# Antibody Fv design against glutathione S-transferase AN1595

The target was the GST C-terminal domain of *Emericella nidulans* glutathione S-transferase AN1595.

Target sequence: SSLDFVQIIRWISFTNTDVVTRMASWVRPLIGYTPYSKEEVLKAQQQTTQAIGVFEDSLRDRKYLVGDRLTLADIMCVSLVSFGFAQIFDKEWREAFPYFSGWYMMVMHLPIMKAVVEEVPFVEEGLPNAPP

Starting heavy (HC) and light (LC) chains, each numbered sequentially: VH: QVQLQESGAEVMKPGASVKISCKATGYNLTDYWVEWMKQRPGGGLEYIGEILAKNGETYYNEKFKGKATFTADTSSNTAYMQLSSLTSEDSAVYYCAREKLVPDYWGQGTTLTVSS VL: DIELTQSPATLSVTPGDSVSLSCRASQSIDRSLHWYQQKSHEPPRLLIKYAKLPQSGIPSRFSGSGSGTDFTLSINSVETEDFGMYFCGQYVQIITTFGGGTKLEIK

The two are predicted to dock like this:
Amino acid sequence: SSLDFVQIIRWISFTNTDVVTRMASWVRPLIGYTPYSKEEVLKAQQQTTQAIGVFEDSLRDRKYLVGDRLTLADIMCVSLVSFGFAQIFDKEWREAFPYFSGWYMMVMHLPIMKAVVEEVPFVEEGLPNAPP
Amino acid sequence: QVQLQESGAEVMKPGASVKISCKATGYNLTDYWVEWMKQRPGGGLEYIGEILAKNGETYYNEKFKGKATFTADTSSNTAYMQLSSLTSEDSAVYYCAREKLVPDYWGQGTTLTVSS
Amino acid sequence: DIELTQSPATLSVTPGDSVSLSCRASQSIDRSLHWYQQKSHEPPRLLIKYAKLPQSGIPSRFSGSGSGTDFTLSINSVETEDFGMYFCGQYVQIITTFGGGTKLEIK
Repeated sequence: SSLDFVQIIRWISFTNTDVVTRMASWVRPLIGYTPYSKEEVLKAQQQTTQAIGVFEDSLRDRKYLVGDRLTLADIMCVSLVSFGFAQIFDKEWREAFPYFSGWYMMVMHLPIMKAVVEEVPFVEEGLPNAPP
Repeated sequence: QVQLQESGAEVMKPGASVKISCKATGYNLTDYWVEWMKQRPGGGLEYIGEILAKNGETYYNEKFKGKATFTADTSSNTAYMQLSSLTSEDSAVYYCAREKLVPDYWGQGTTLTVSS
Repeated sequence: DIELTQSPATLSVTPGDSVSLSCRASQSIDRSLHWYQQKSHEPPRLLIKYAKLPQSGIPSRFSGSGSGTDFTLSINSVETEDFGMYFCGQYVQIITTFGGGTKLEIK
């Protein structure tokens, strides 16, 4: 429906502008791509965590982001956040976000995703908040 | 698992210095900031400052600049705080804490009594 | 600097009661408010991070809410082990600040 289409676009846009940007600000100083500043990393951690909270709240009582079926929102958003699961969304962090993390693993293991993903990122111990 | 073990209680005279240790087990101290906090009897918690053992980077609450000095020894996985020119106002419990996203694991506290 | 004001200073309750503790920030800190429990002769323990995210191993009777300047810690059906001090803390700035605490005591 047109309401579903609007919701799909909102999720993709939110993820690309609010989540990806904040994850990048968290990770880049930790791998030496930008100068390290504890204050900037803390801010990025806070903003990322708040943005992922939006996913967690929505996915608490639903299986997919929009409606009751897989949509482009799930496919695009799961791909955009996979970088976080490779670097900073570690085991301890994921325990605070069970619905988001469960949704990620469910979508990444669907046949359509297996065609393009050899190994699903799911880091055990994330990057420490320290310069490289 | 993750533990921070602080050194034992201290009774000191005014004007002396004391060095409190905070030994980490279950994780590598090098990669995490260690925060130090003060708690006076019946009072709240007060941030003193923090150190990153990897490179020696520190932050101090301005109130404690000149009072507290942080060091760390990565080979023993231990952080240290030295308090100088002790007065009765320094009598308190001092905590160290690991900061992953926020201070999540705290030491058991070191009680310092400064008596004249 | 960001100041955190906790209220009430003391809550006297009977086990089984449900309670709410308040923490107010002097300026908006979005969701960057964390709750700690400190039992007698013990160090603080992290309960809730980022206003509403429980730390691993924390009983489900503890929950947090709020954003901006007003935050609440709720304890549903207080148990005898829950008595002690509760502090809020913020980590938006490098200089960390804490509230003055709420003492939860048996009536």

All structures, and every verdict on whether an edit helped, hurt or maintained binding, were computed rather than measured.

## The central loops and the light-chain rim

With HC K100N, in CDR-H3, the modelled interaction got weaker. HC Lys100 had formed salt bridges with target Asp90 and Glu92, whereas the shorter, neutral asparagine only grazed Glu92. Losing contact with this acidic patch was the likely cost.

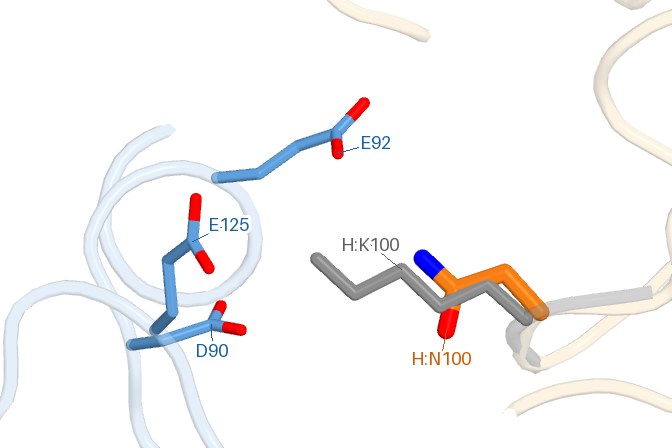
HC K100N near target Asp90, Glu92 and Glu125, with the old side chain gray, the new one orange and target residues blue. These views use one predicted model apiece and draw its polar contacts as dashes; the text counts only contacts that most of the models share.

HC L52F/LC D30Y came out behind in the prediction. The tyrosine in CDR-L1 gained packing against target Thr49, Gln50 and Gly53, while the phenylalanine in CDR-H2 covered Ala130 and Pro131 just as leucine had. However, hydrogen bonds from HC Trp33 to target Tyr36 and from HC Lys54 to the target's Pro131 backbone disappeared, perhaps outweighing the added surface.

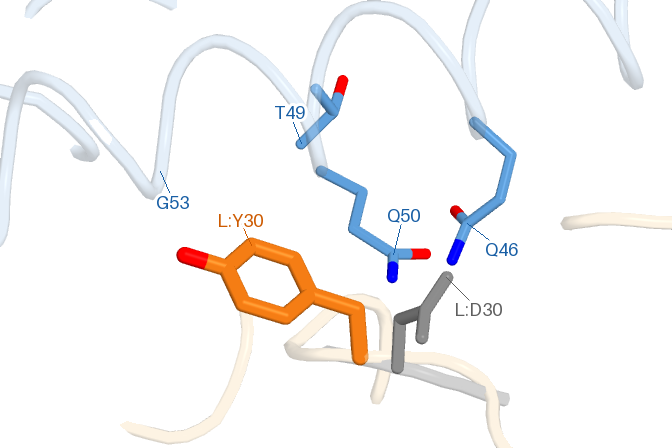
LC D30Y beside target Gln46, Thr49, Gln50 and Gly53, with the old binder laid onto the new pose.

LC I94V left the modelled interaction essentially unchanged and was not kept. This CDR-L3 isoleucine had rested against target Lys38 and Glu39, and valine retained only Glu39. The extra carbon apparently contributed little.

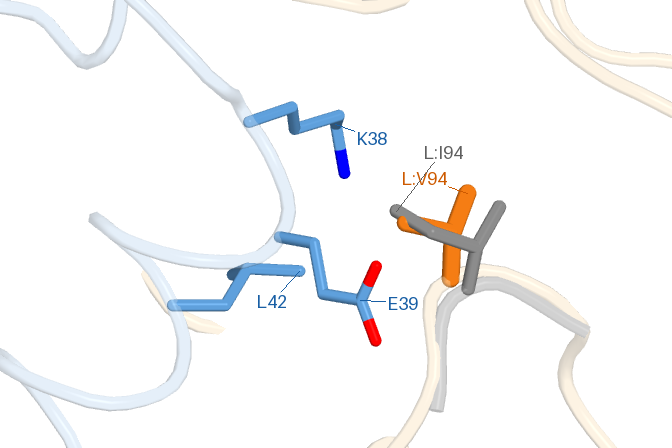
LC I94V with target Lys38, Glu39 and Leu42.

The prediction put HC D104N/LC Y91N ahead, making it the best design so far. HC Asp104, in CDR-H3, had sat close to the similarly charged target Glu92, and asparagine turned that repulsion into a hydrogen bond. In CDR-L3, LC Tyr91 had only brushed target Leu42, while Asn91 bonded to target Gln46 through its own backbone. Charge relief was a plausible reason, though the edits were not tested separately.

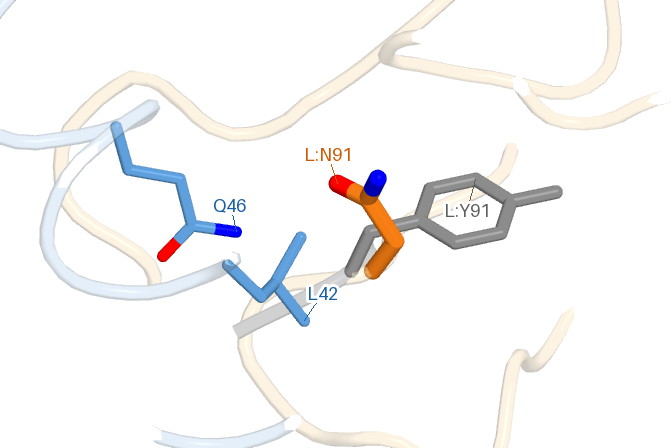
LC Y91N with target Leu42 and Gln46.

## The CDR-H3 tip and the target's C-terminal loop

HC L101F strengthened the modelled interaction and was carried forward. Leucine at the CDR-H3 tip had touched target Trp26 and Gln45, and phenylalanine also reached Val41, Leu42 and Asn129. The broad ring probably filled this partly hydrophobic recess more completely. Next door, HC Lys100 gained hydrogen bonds with target Leu127 and Asn129.

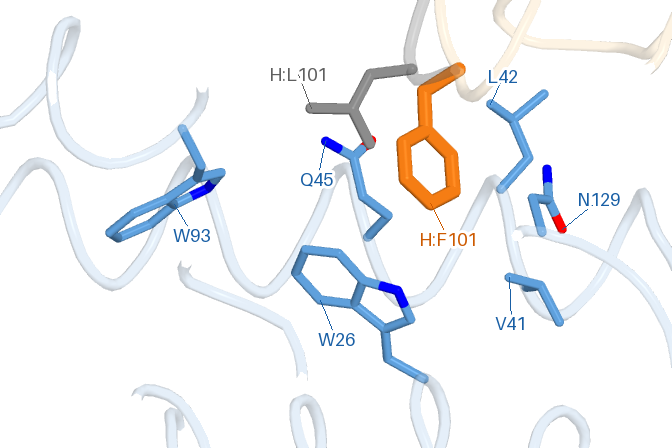
HC L101F among target Trp26, Val41, Leu42, Gln45, Trp93 and Asn129.

HC L52W/F101T fell far behind in the prediction. Threonine gave up all of the ring's packing in the recess for a hydrogen bond to target Glu92, and the binder shifted on the target. Tryptophan in CDR-H2 added contact with target Pro131, but HC Trp33 and Lys54 lost their bonds to target Tyr36 and Pro131. Both the emptied recess and the added bulk may have contributed.

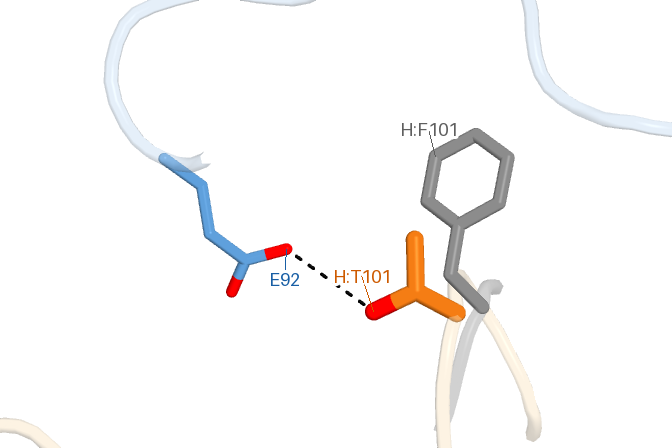
HC F101T and target Glu92, with the old binder laid onto the new pose.

Under HC D31W/L52W, the modelled interaction became much weaker. HC Asp31 in CDR-H1 had lain against target Pro128, which its replacement hardly reached. HC Trp52 spread over target Pro128, Ala130 and Pro131, yet the same HC Trp33 and Lys54 bonds vanished again. With HC Phe101 still present, this suggested that large rings suited the edge of this loop poorly.

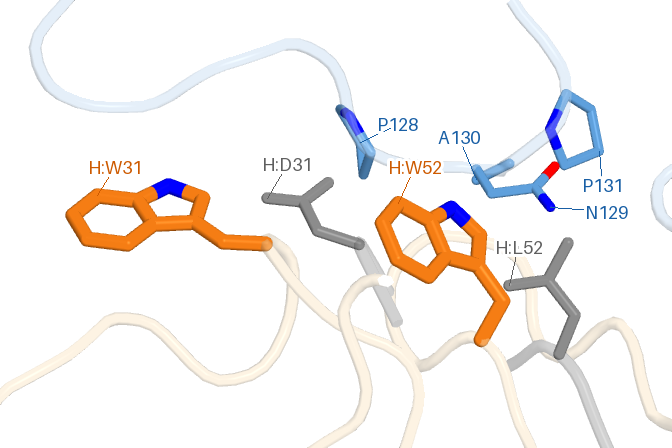
HC L52W/D31W alongside target Pro128, Asn129, Ala130 and Pro131.

HC K100S/LC Y50N trailed the best design so far by a wide margin in the prediction. Serine could bond to target Asn129, but lost the lysine's links to Asp90 and the Leu127 backbone. In CDR-L2, LC Tyr50 had hydrogen-bonded to target Gln45 and leaned on Gln46, and asparagine scarcely met either. Both replacements were probably too short for their former partners.

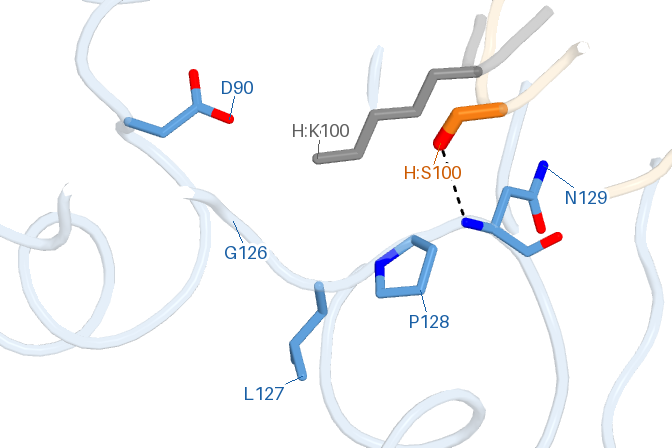
HC K100S with target Asp90, Gly126, Leu127, Pro128 and Asn129.

For HC L52F/LC N91M, the modelled interaction was far weaker. Methionine in CDR-L3 lost the backbone bond to target Gln46 and made only glancing contact with Leu42. Phenylalanine added packing on target Pro131, but HC Lys54 again let go of that proline's backbone. This had accompanied every aromatic at HC 52, hinting at crowding, although none was tested alone.

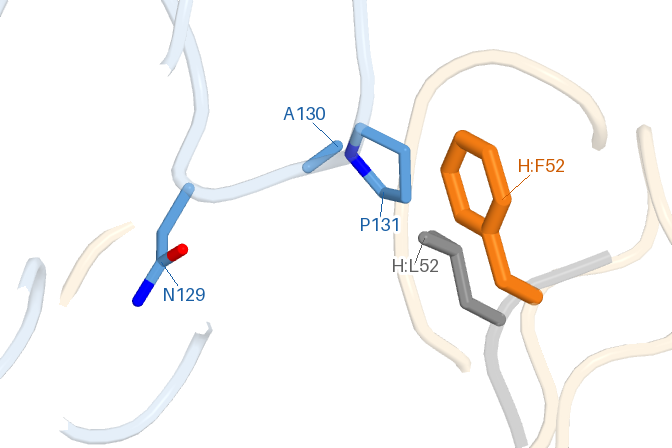
HC L52F next to target Asn129, Ala130 and Pro131.

HC K100S/F101S came out behind in the prediction. The lysine's salt bridge to target Asp90 and the ring's packing around Trp26 were both lost, leaving faint contacts with target Leu42, Gln45 and Asn129. Small polar side chains seemed unable to span the patch or fill the recess. The contacts did not explain why the setback was smaller than with the earlier pairs involving these positions.

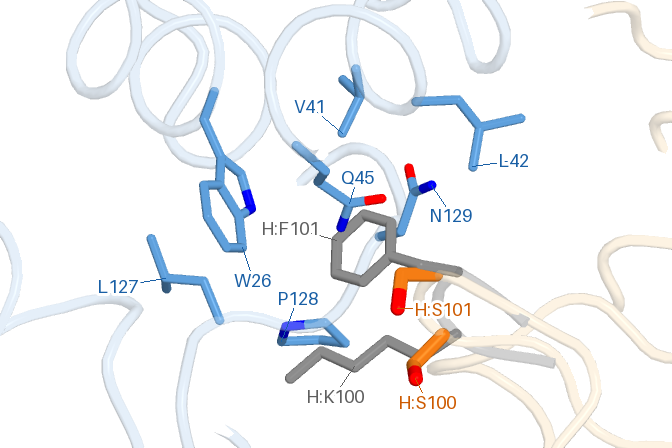
HC K100S/F101S with target Trp26, Val41, Leu42, Gln45, Leu127, Pro128 and Asn129.

## The acidic patch and the surrounding loops

The modelled interaction grew stronger with HC K100H/LC L53T, which became the best design so far. Histidine replaced the salt bridge to target Asp90 with a hydrogen bond, and HC Arg98 now paired with target Glu92. In CDR-L2, LC Leu53 had touched target Phe97, whereas threonine sat against Ala96 and bonded to its backbone. Neither edit could be credited alone, but lysine was evidently dispensable here, perhaps because histidine still reached Asp90.

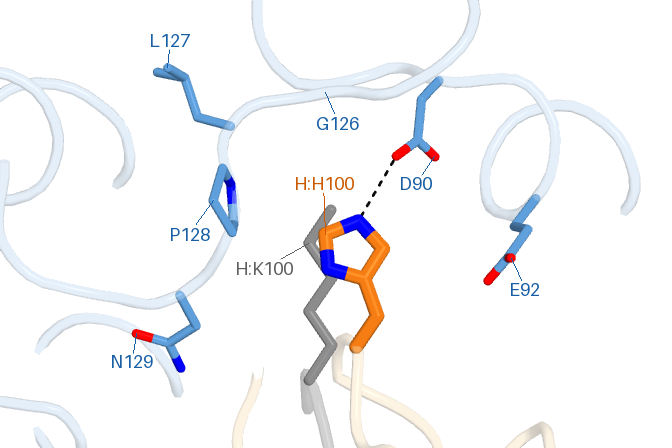
HC K100H with target Asp90, Glu92, Gly126, Leu127, Pro128 and Asn129.

HC Y32T/K54Y finished about level in the prediction and was not adopted. Threonine in CDR-H1 lost the tyrosine's contact with target Pro128. In CDR-H2, the new tyrosine traded the lysine's bond to the target's Pro131 backbone for packing on that proline and a bond to the Pro132 backbone. Gains and losses may have cancelled, or these outer contacts may have mattered little.

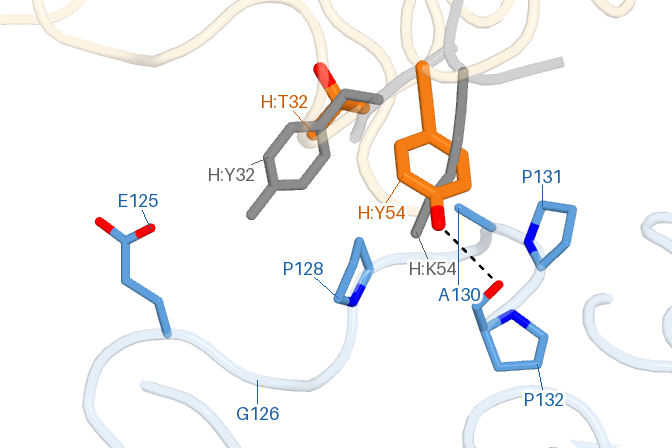
HC Y32T/K54Y near target Glu125, Gly126, Pro128, Ala130, Pro131 and Pro132.

LC S28N/K49R weakened the modelled interaction. LC Ser28 in CDR-L1 had only skimmed target Gln46, and asparagine found no lasting partner. At framework position 49, arginine preserved the lysine's salt bridge to target Glu95 and its bond to the Glu92 backbone, but not its packing on Ala96. HC Arg98 also lost its salt bridge to target Glu92, so the bulkier cation may have disturbed a close fit.

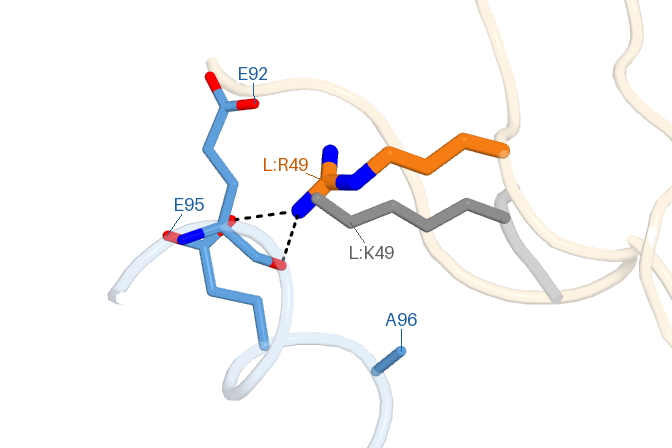
LC K49R with target Glu92, Glu95 and Ala96.

The prediction placed LC R31I/V92Y behind. LC Arg31 in CDR-L1 had stretched along target Thr49, Gln50 and Gly53 to pair with Asp57, while the short, uncharged isoleucine reached only Gln50. In CDR-L3, tyrosine lost most of the valine's contact with target Gln46. HC Arg98 and His100 also released the acidic patch, so the damage probably extended beyond the edited sites.

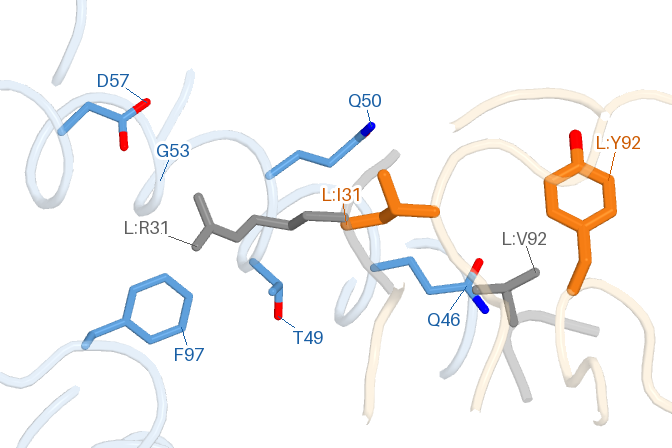
LC R31I/V92Y with target Gln46, Thr49, Gln50, Gly53, Asp57 and Phe97.

## The resulting interface

The best design overall carried HC K100H/L101F/D104N and LC L53T/Y91N. It came out far ahead of the start in the prediction, with a confidently modelled interface.

Final sequence: VH: QVQLQESGAEVMKPGASVKISCKATGYNLTDYWVEWMKQRPGGGLEYIGEILAKNGETYYNEKFKGKATFTADTSSNTAYMQLSSLTSEDSAVYYCAREHFVPNYWGQGTTLTVSS VL: DIELTQSPATLSVTPGDSVSLSCRASQSIDRSLHWYQQKSHEPPRLLIKYAKTPQSGIPSRFSGSGSGTDFTLSINSVETEDFGMYFCGQNVQIITTFGGGTKLEIK

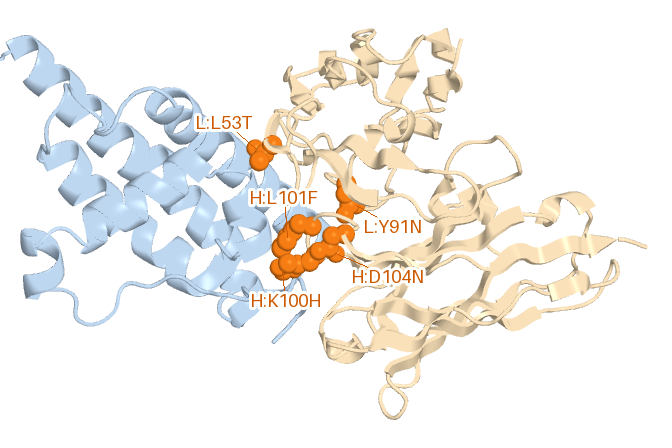
The whole final complex, with the target pale blue, the binder pale orange and side chains that differ from the start as orange spheres.

## What the predictions favored

The clearest preference was for a large hydrophobic side chain, phenylalanine, at HC 101, in the recess around target Trp26, Val41 and Leu42. Beside it, the target's acidic Asp90, Glu92 and Glu95 were best met by hydrogen-bond donors and cations: histidine or lysine at HC 100, neutral asparagine at HC 104, HC Arg98 and LC Lys49.

On the light chain, the favored design had Tyr50 against target Gln45, the long cation Arg31 reaching Asp57, and small polar residues at 53 and 91, though none of these was varied alone. Target Lys38 was held by HC Trp33, Tyr59, Glu50 and Glu99, which were never edited. LC 94 tolerated valine, and HC 32 and 54 tolerated a joint change.

The predictions argued against small side chains at HC 100 or 101, an acid facing target Glu92, and aromatics in place of HC Leu52. Extra packing at the rim generally did not pay when established hydrogen bonds were lost with it.